# An antibody Fv against a nuclear transport factor 2 family protein

The target was a nuclear transport factor 2 family protein from Cryobacterium.

Target sequence: MPTNFDIARAYWDAEITRDLDAIMAFYRDDATFVAPGWNLQGHDAIRGFYANASDLYPGLEVAIVHETTSGAESAFEWQSVLITSAGIRYPLRGINCMTVIGGKFAAVRSFYDTAELTSA

Starting Fv, with heavy (HC) and light (LC) chains each numbered sequentially: VH: QVQLVQSGAEVKETGESLNISCKVSGNSLTSRAISWVRQMPGNGLEWMGRIFLGNSNTNYRPSFQGHVTISADKSTSTAYLQWRSLKASDTAMYYCARDNSGRLMDPSKSTAFDIWGQGTMVTVSS VL: EIVMTQSPLTLPVTPGAPASISCRSSQSLLDSFGKNYLDWYLQKPGQSPQLLIYLASKRASGVPDRFSGSGSGTDFTLKISRVEAEDVGVYYCMQLRAGYDFGQGTRLEIK

The predicted pose of the binder on its target:
């Protein structure tokens, strides 16, 4: 039915709203999440990552730049702008490696350079 | 086709309260934030503040902080600009604009104020 | 807060002639990925503003190709290759690198 790309687009549509319930609907209950400074297991822990991101960067713009998919596993190159409550725009780029099982994320590994996130 | 429809012109006196609205009509999956822009008579454009419709996070130009309140009703896709106590200097045209902050970027789409409301004229007599 | 300075403030133009409007920012609008956070807007008489150019040089949907934007960092230019009567109005630049700040506007007039 929906491709991994269709699921990723819908997920990023949810993430840019910062609606935590909508975002978490894309994750399996037993999902894992790895990003710089984060190594998380399960819904409650992963929700904490998104709650923190929403607090620091209420604005988010994302473009999917490239996709590579092999079965249930996909890598998505993305470009984004994180926007603080003061309106400061921080450009960020990275790659998410995602395992999709039953239309939901079973595992997400996000790679980006945190040095791009500096104070104005 | 997305449109921003603002409430009608207002004539008020100093000290009165006011709430003007901006409704997003049409099918818009990209309307994530609304900005308010003031234009005083004979003057240029001045950004007042922004609200993200999904989480109600707001940001104000410091000169407007505490004087106006920006709010939204996500279920009706409507943003509001409210004064508790109007001043004569609040006489102006007020625009809302779709703020493309917090959207999925597409090479064919803008990251700016691409859609504007028709404006709400507010006249405040002393 | 970034101060945006436009010149000229009034620009009378003969129909069919080119026009050029300058916008300068007090801080660089360029990010580390090469994006310039500068928009151009036109407000025609009696109308709401409309977006012309975004990211300094990209034309918004439906904007004629006689409009072009250029520049980087702190210095930006809007050009109209052949001015038409419908181009009359006030042109504003706006930065969106950190918050939003408009220039004071340039009134384009047909003479």
């Amino acid at each position: 039915m929906p491709t991994n790309f269709d699921i990723a687009r819908a997920y990023w549509d949810a993430e840019i709203t910062r609606d935590l319930d909508a975002i978490m609907a894309f994750y399996r209950d037993d999902a894992t999440f790895v990003a710089p400074g984060w190594n998380l297991q399960g819904h409650d822990a992963i929700r904490g990552f998104y709650a923190n991101a929403s607090d620091l960067y209420p604005g988010l713009e994302v473009a999917i730049v490239h996709e590579t998919t092999s079965g249930a596993e996909s890598a998505f190159e993305w470009q984004s702008v994180l926007i603080t409550s003061a309106g400061i725009r921080y450009p960020l780029r990275g790659i998410n490696c995602m395992t999709v099982i039953g239309g939901k994320f079973a595992a997400v590994r996000s790679f980006y350079d945190t040095a791009e996130l500096t104070s104005a | 086709q997305v449109q921003l429809v603002q409430s009608g012109a207002e004539v008020k006196e100093t000290g009165e309260s006011l709430n003007i609205s901006c409704k997003v009509s049409g099918n818009s999956l990209t309307s994530r934030a609304i900005s308010w822009v003031r234009q005083m008579p004979g003057n240029g454009l001045e950004w007042m503040g922004r609200i993200f419709l999904g989480n109600s996070n707001t940001n104000y130009r410091p000169s407007f902080q505490g004087h106006v309140t920006i709010s939204a009703d996500k279920s009706t896709s409507t943003a509001y600009l409210q004064w508790r106590s109007l001043k004569a200097s609040d006489t102006a045209m007020y625009y809302c604009a779709r703020d493309n902050s917090g959207r999925l970027m597409d090479p064919s789409k803008s990251t700016a104020f691409d859609i504007w409301g028709q404006g709400t004229m507010v006249t405040v007599s002393s | 807060e970034i101060v945006m300075t436009q010149s000229p403030l009034t620009l009378p133009v003969t129909p069919g002639a080119p026009a050029s409007i300058s916008c300068r920012s007090s801080q660089s609008l360029l990010d580390s990925f090469g994006k310039n956070y500068l928009d151009w807007y036109l407000q025609k008489p009696g109308q709401s503003p409309q977006l012309l150019i975004y990211l300094a040089s990209k034309r918004a949907s439906g904007v004629p190709d006689r409009f072009s934007g250029s520049g980087s960092g702190t210095d930006f230019t809007l050009k109209i290759s052949r001015v038409e009567a419908e181009d009359v109005g006030v042109y504003y630049c706006m930065q969106l690198r950190a918050g939003y700040d408009f220039g004071q506007g340039t009134r384009l007039e047909i003479k």

All structures were computer models, and every effect on binding was predicted from them rather than measured.

## HC CDR3 and the target strand around Val62

In the first step, the binder with HC N57L/S101W/R103V and LC S32L was predicted to fall far short of the starting design. HC Asn57 had rested on the target's Pro58, while HC Ser101 and LC Ser32 had hydrogen-bonded to its Arg89 and Glu116, respectively. HC Arg103 had paired backbones with target Leu60 and Val62. The variant could not be placed reliably, perhaps because hydrophobic groups had replaced polar ones, and it was set aside.

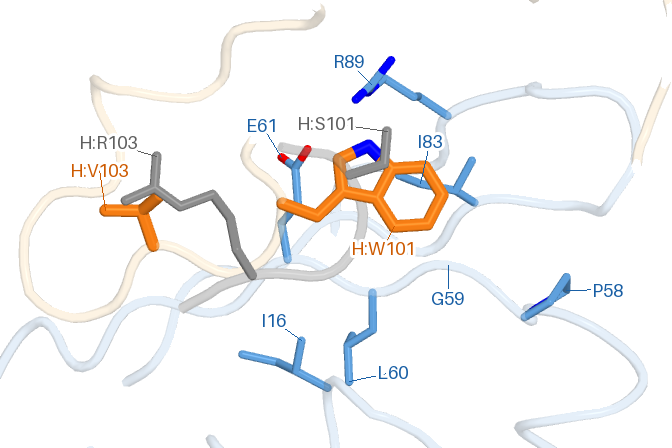
HC S101W/R103V near target Leu60, Glu61 and Arg89, with old side chains gray, new ones orange and target residues blue. These views use one predicted model apiece and draw its polar contacts as dashes; only those that persist from model to model count as bonds in the text.

Variant HC M105E with LC K35N/L96S/A98S was classed as lowering predicted affinity. HC Met105 had lain against target Glu61 and LC Leu96 against target Arg89, whereas the other mutated residues had only grazed the surface. No dependable complex emerged. Repulsion between glutamates and the loss of leucine packing were both plausible causes.

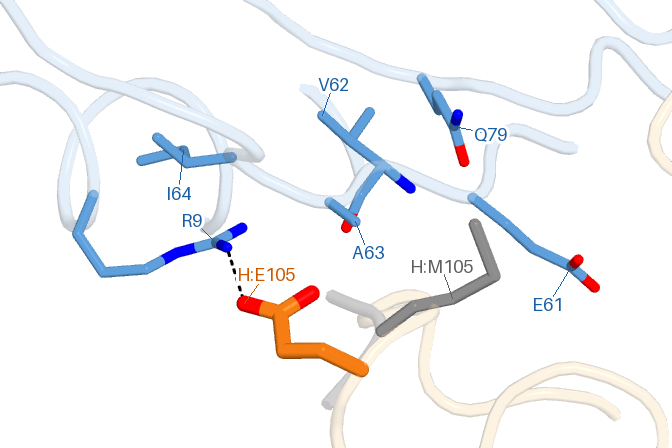
HC M105E beside target Glu61, Val62 and Ala63.

For HC N57T/S101N with LC L96S, the model expected binding to fall steeply. These mutations altered the contact with target Pro58 and the approach of both chains to target Arg89. The binder's position became uncertain, so no single mutation could be blamed, and the starting design stood.

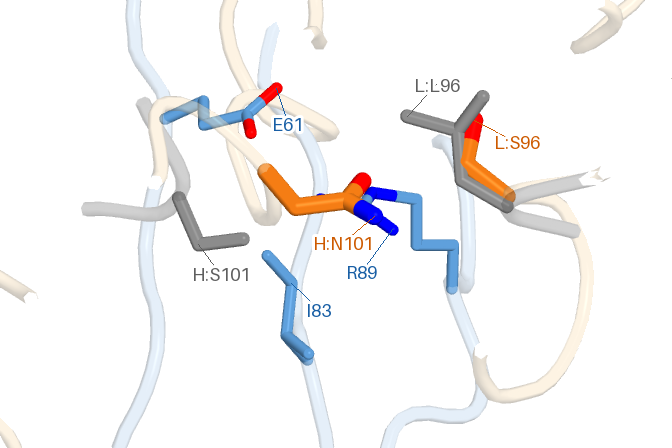
HC S101N and LC L96S, laid onto the earlier pose, near target Glu61, Ile83 and Arg89.

The HC N100G/P107Y variant gained predicted affinity and became the best design so far. HC Pro107 had made no lasting contact, but the tyrosine packed against target Gln79, and HC Leu104 gained packing on target Trp12 and Asp13. HC Gly100 only brushed the target. The ring's broad surface may have helped, as may a loop loosened by adding glycine and removing proline.

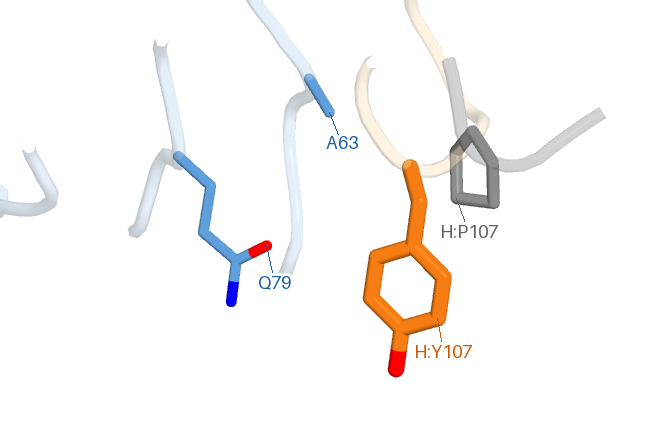
HC P107Y by target Ala63 and Gln79, with the old binder laid onto the new pose.

The binder with HC M105W/S108N roughly matched the best design so far in predicted binding and was not kept. HC Met105 had by now settled on target Phe5, and the tryptophan lay on target Arg9 and Ile64 instead. HC Ser101 gained packing on target Glu61, while HC position 108 remained without a stable contact. The larger side chain apparently traded one patch for another of similar worth.

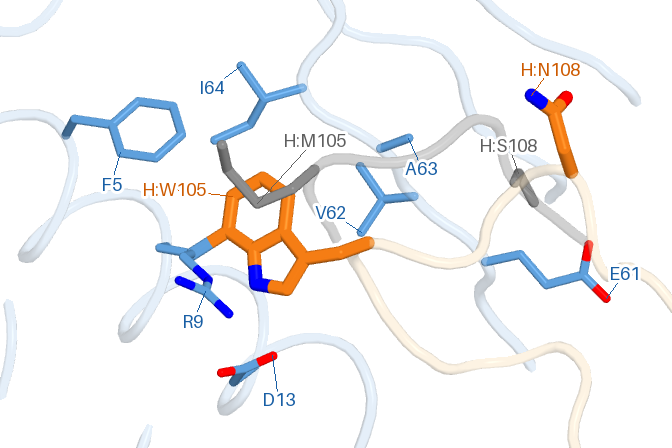
HC M105W/S108N with target Phe5, Arg9 and Ile64.

## HC CDR2, the CDR3 loops and the surface from Pro58 to Arg89

Variant HC N57Y with LC G99D was predicted to be strongly affinity-lowering. HC Asn57 had fitted against target Pro58 and Ser85, and LC Gly99 had shared a main-chain hydrogen bond with target Gly87. The model found no convincing arrangement afterwards. Either close approach may have lacked room for a larger side chain.

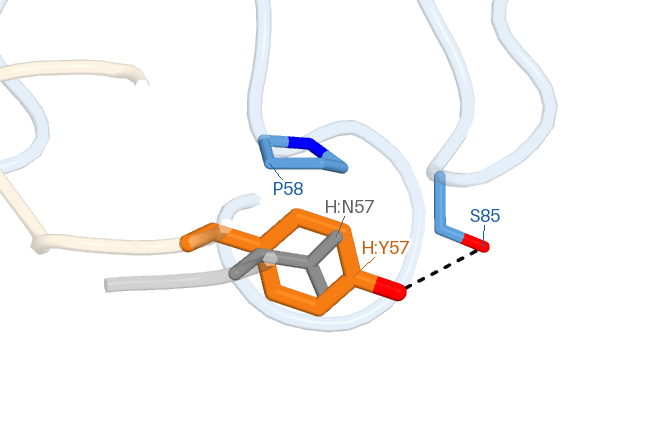
HC N57Y beside target Pro58 and Ser85.

For HC F52D/G54D/G100F/S101R, binding was expected to drop sharply. HC Phe52 had covered target Pro58 and Gly59, while the other positions had lightly touched target Thr17, Glu61 or Arg89. A proline and glycine surface suits an aromatic ring better than a carboxylate, though without a trustworthy structure this explanation remained an inference.

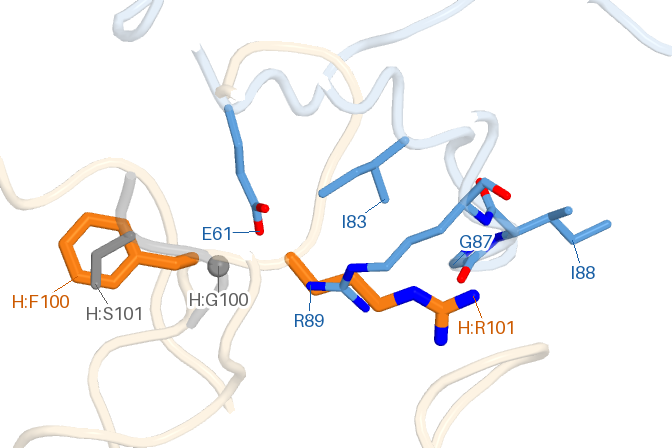
HC G100F/S101R, laid onto the earlier pose, near target Glu61, Ile83 and Arg89.

The variant combining HC K109G/T111E/A112G with LC L96R gained greatly in predicted affinity and was carried forward. LC Arg96 kept the leucine's packing and backbone hydrogen bond with target Arg89, despite bringing like charges together. None of the new HC residues touched the target steadily. Elsewhere, HC Asp99 formed a salt bridge with target Arg89, HC Phe52 reached target Ile83, and HC Asn57 hydrogen-bonded to target Ser85. The benefit may therefore have been indirect, with reshaped loops seating their neighbours better.

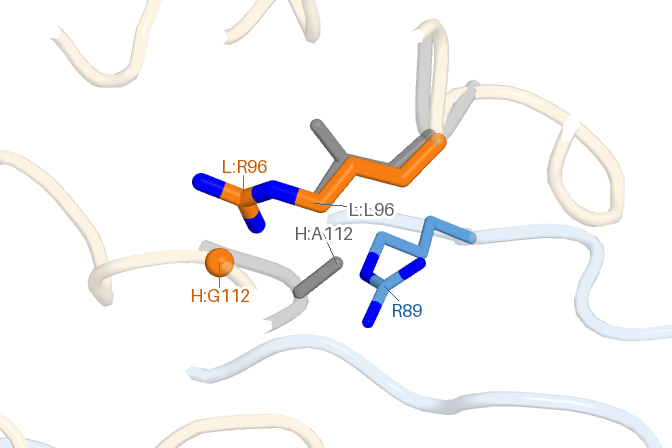
LC L96R and HC A112G with target Arg89.

The binder with HC N55I/N57L/L104H and LC S32F was predicted to underperform the best design so far by a wide margin. HC Asn55 and Asn57 had hydrogen-bonded to target Ser54 and Ser85, which aliphatic side chains cannot do. HC Leu104 had lain along target Glu61 to Ala63, and LC Ser32 had skimmed target Pro91. Lost polar bonds offered one explanation, but the new contacts could not be established.

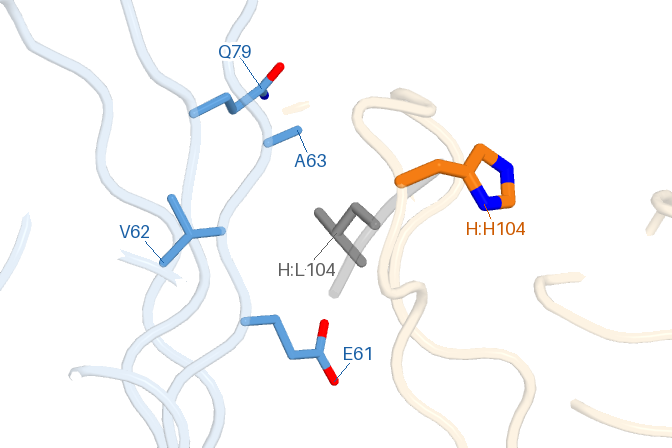
HC L104H, laid onto the earlier pose, by target Glu61, Val62 and Ala63.

Variant HC L29F/F52Y/S110A with LC R96G was computed to lower affinity severely, and its placement was unresolved. It removed the HC Ser110 hydroxyl, at a position hydrogen-bonded to target Glu61, and the LC side chain that had packed against target Arg89. It also added a hydroxyl to the ring covering target Pro58, Gly59 and Ile83. Any of these could have mattered, as could added bulk at HC position 29, which had scarcely met the target.

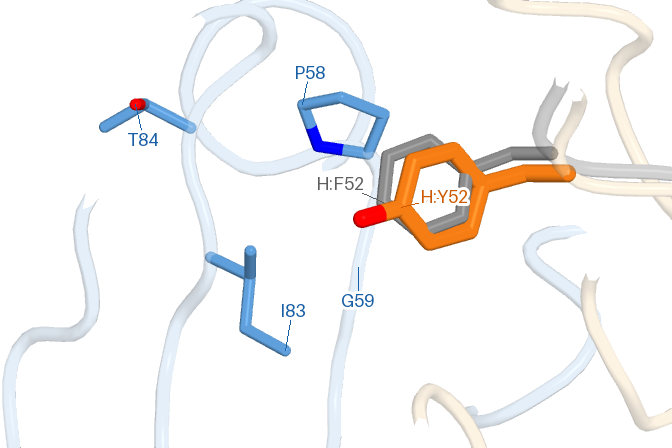
HC F52Y against target Pro58, Gly59 and Ile83.

## The CDR1 loops and their neighbours along the target strands

For LC F33S/R96M, the model expected binding to fall. LC Phe33 had spanned target Pro91, Leu92 and Arg93, but serine reached only the proline, and HC Phe52 also lost touch with target Ile83. LC Met96 preserved the contacts with target Arg89 without the charge repulsion. The missing ring thus seemed the likelier cause, although neither mutation was tested alone.

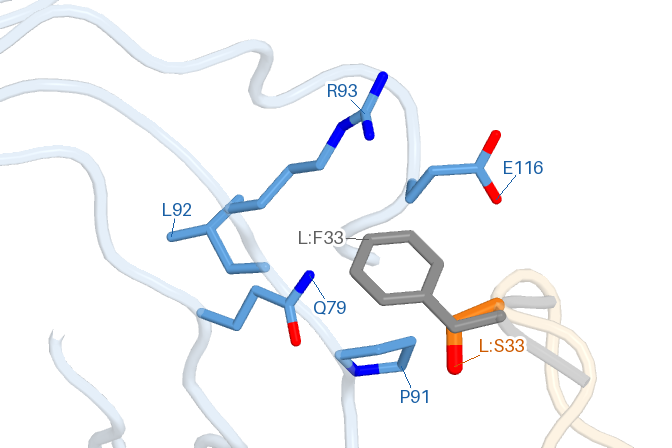
LC F33S beside target Pro91, Leu92 and Arg93.

The variant carrying HC R32L and LC R97Q/A98Y gained predicted affinity and became the best design so far. HC Arg32 had formed a salt bridge with target Glu61 but also sat near the positive target Arg89. Leucine gave up both for light contact with a patch including target Ile16, Leu60 and Ile83. LC Tyr98 packed on target Ile88, which alanine had hardly reached, and LC Gln97 kept the hydrogen bonds to the backbone of target Arg89. Eased repulsion and new packing may have outweighed the losses, which included hydrogen bonds from HC Asn55 to target Ser54 and from LC Gly99 to target Ala86.

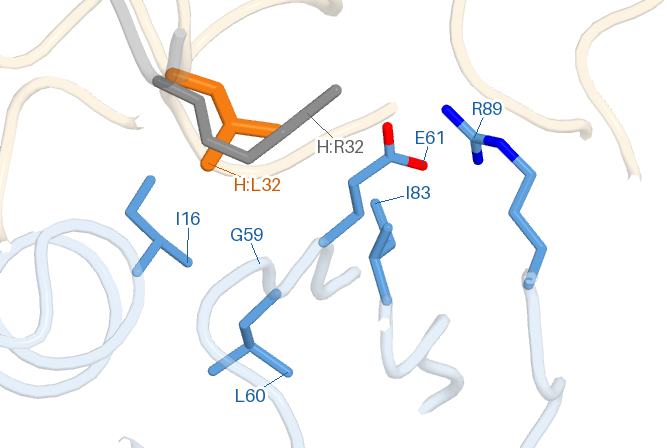
HC R32L among target Ile16, Glu61, Ile83 and Arg89.

The binder with HC F52V/G54D and LC S32I was predicted to trail far behind the best design so far. HC Gly54 and LC Ser32 had made only glancing contacts, whereas HC Phe52 had packed across target Pro58, Gly59 and Ile83. Valine probably could not cover that patch, but no reliable complex was available to confirm this.

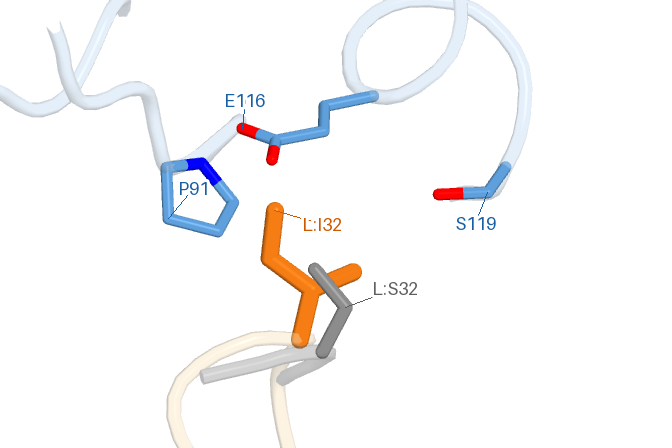
LC S32I, laid onto the earlier pose, near target Pro91, Glu116 and Ser119.

## Around target Arg89 and Val62

Variant HC F52Y/D106L with LC R96K/Q97L was rated by the model as sharply affinity-lowering and had no well-defined binding mode. Leucine could not reproduce side-chain hydrogen bonding from LC Gln97 to the backbone of target Arg89, and tyrosine again put a hydroxyl on the HC Phe52 ring. Both were plausible causes. Lysine conserved the charge at LC position 96 and HC Asp106 had only brushed target Ala63, yet neither change could be cleared.

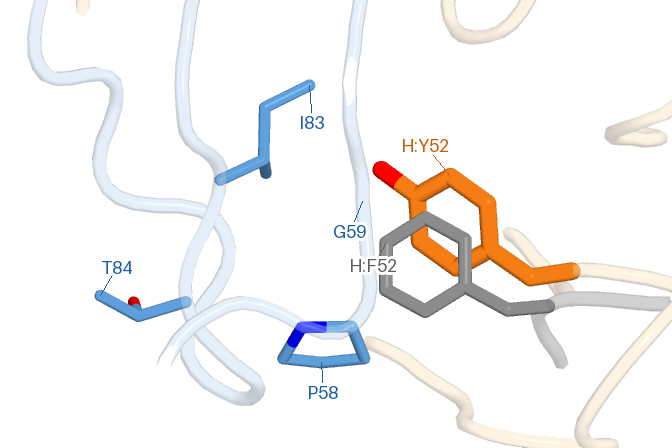
HC F52Y with target Pro58, Gly59, Ile83 and Thr84.

For HC T58I/D99S/L104A, the model expected binding to hold about level, and the mutations were not adopted. HC Ala104 exchanged packing on target Val62 for packing on target Trp12 and a backbone hydrogen bond to target Asp13, while HC Tyr107 gained contact with target Ala63. HC Ile58 remained marginal, and HC Ser99 gave up what had become a faint contact with target Arg89. The loop seemed able to compensate for the smaller side chain.

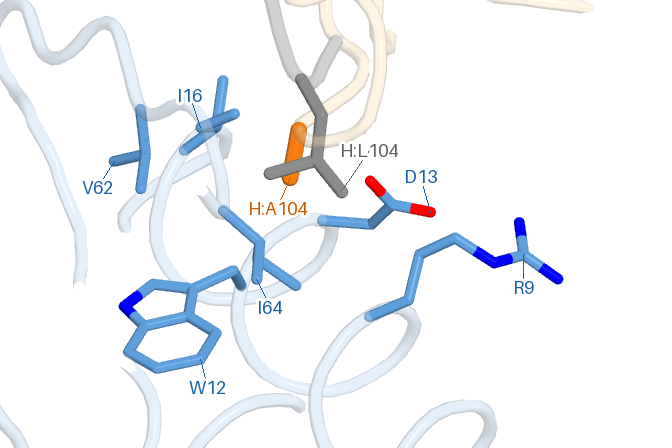
HC L104A near target Trp12, Asp13 and Val62.

The LC R96G/Y98G variant lost a great deal of predicted affinity and could not be positioned with confidence. LC Arg96 had bonded through its backbone to target Arg89, and LC Tyr98 had leaned on target Ile88. Glycine retains the backbone groups, but the mutations removed the ring and may have left the loop too flexible to pair with the target strand.

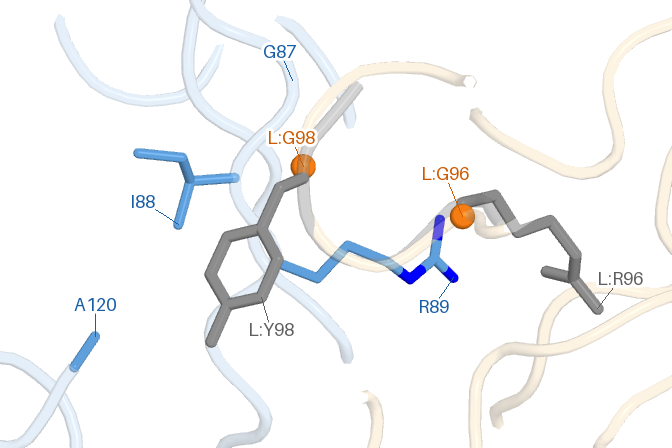
LC R96G/Y98G along target Gly87, Ile88 and Arg89.

The binder with HC L104M and LC Y37E was predicted to bind far more weakly than the best design so far. The local contacts did not explain this: LC Glu37 kept the packing on target Arg89 and added a salt bridge, and HC Met104 touched target Trp12 as well as Val62. Farther away, HC Arg50 and Asn57 lost their hydrogen bonds to target Ser85, and HC Phe52 left target Ile83. The binder may have shifted at the expense of HC CDR2.

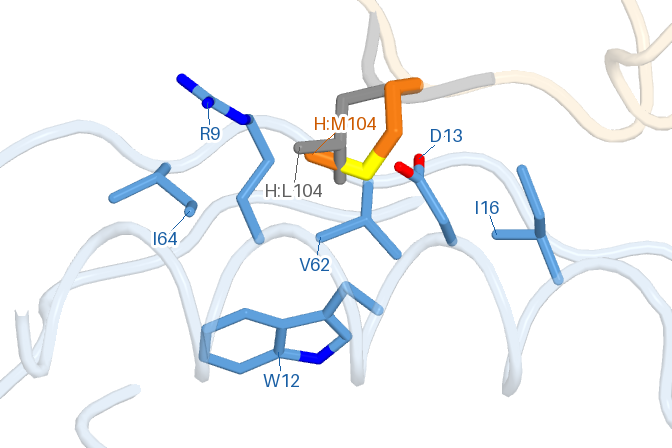
HC L104M among target Trp12, Asp13 and Val62.

## The whole interface

The best design overall came from the twelfth step and was predicted to bind far better than the start. It carried HC R32L/N100G/P107Y/K109G/T111E/A112G and LC L96R/R97Q/A98Y, and its interface was modelled with confidence.

Final sequences: VH: QVQLVQSGAEVKETGESLNISCKVSGNSLTSLAISWVRQMPGNGLEWMGRIFLGNSNTNYRPSFQGHVTISADKSTSTAYLQWRSLKASDTAMYYCARDGSGRLMDYSGSEGFDIWGQGTMVTVSS VL: EIVMTQSPLTLPVTPGAPASISCRSSQSLLDSFGKNYLDWYLQKPGQSPQLLIYLASKRASGVPDRFSGSGSGTDFTLKISRVEAEDVGVYYCMQRQYGYDFGQGTRLEIK

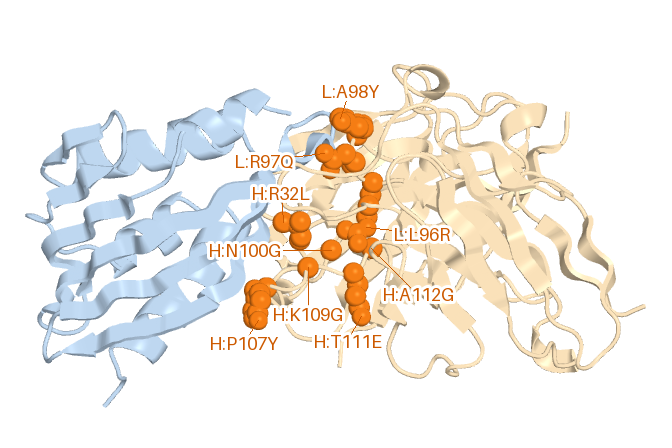
The final complex, with the target pale blue, the binder pale orange and side chains that differ from the start as orange spheres.

The predictions favored an LC CDR3 that bonded through its backbone to target Gly87 and Arg89, using LC Arg96, Gln97 and Gly99. They also favored aromatic rings across the site: LC Tyr98 on target Ile88, LC Tyr37 on target Arg89, LC Phe33 over target Pro91 to Arg93, HC Tyr107 on target Val65 and Gln79, and HC Phe52 on target Pro58, Gly59 and Ile83. Polar residues completed the fit, with HC Arg50 and Asn57 at target Ser85, HC Asn55 at the backbone of target Pro58, and HC Ser110 at target Glu61. An uncharged HC position 32 and glycines in HC CDR3 accompanied gains, while HC positions 104 and 105 tolerated some change.

The predictions disfavored variants that replaced HC Phe52, HC Asn57 or the LC rings, enlarged HC Ser101 or LC Ser32, or cut LC position 96 down to serine or glycine. Every step combined mutations, so these preferences were inferred from patterns rather than isolated. Charge pairing alone was a poor guide near target Arg89, where the favored designs tolerated a neighbouring arginine and kept HC CDR2 seated on the target.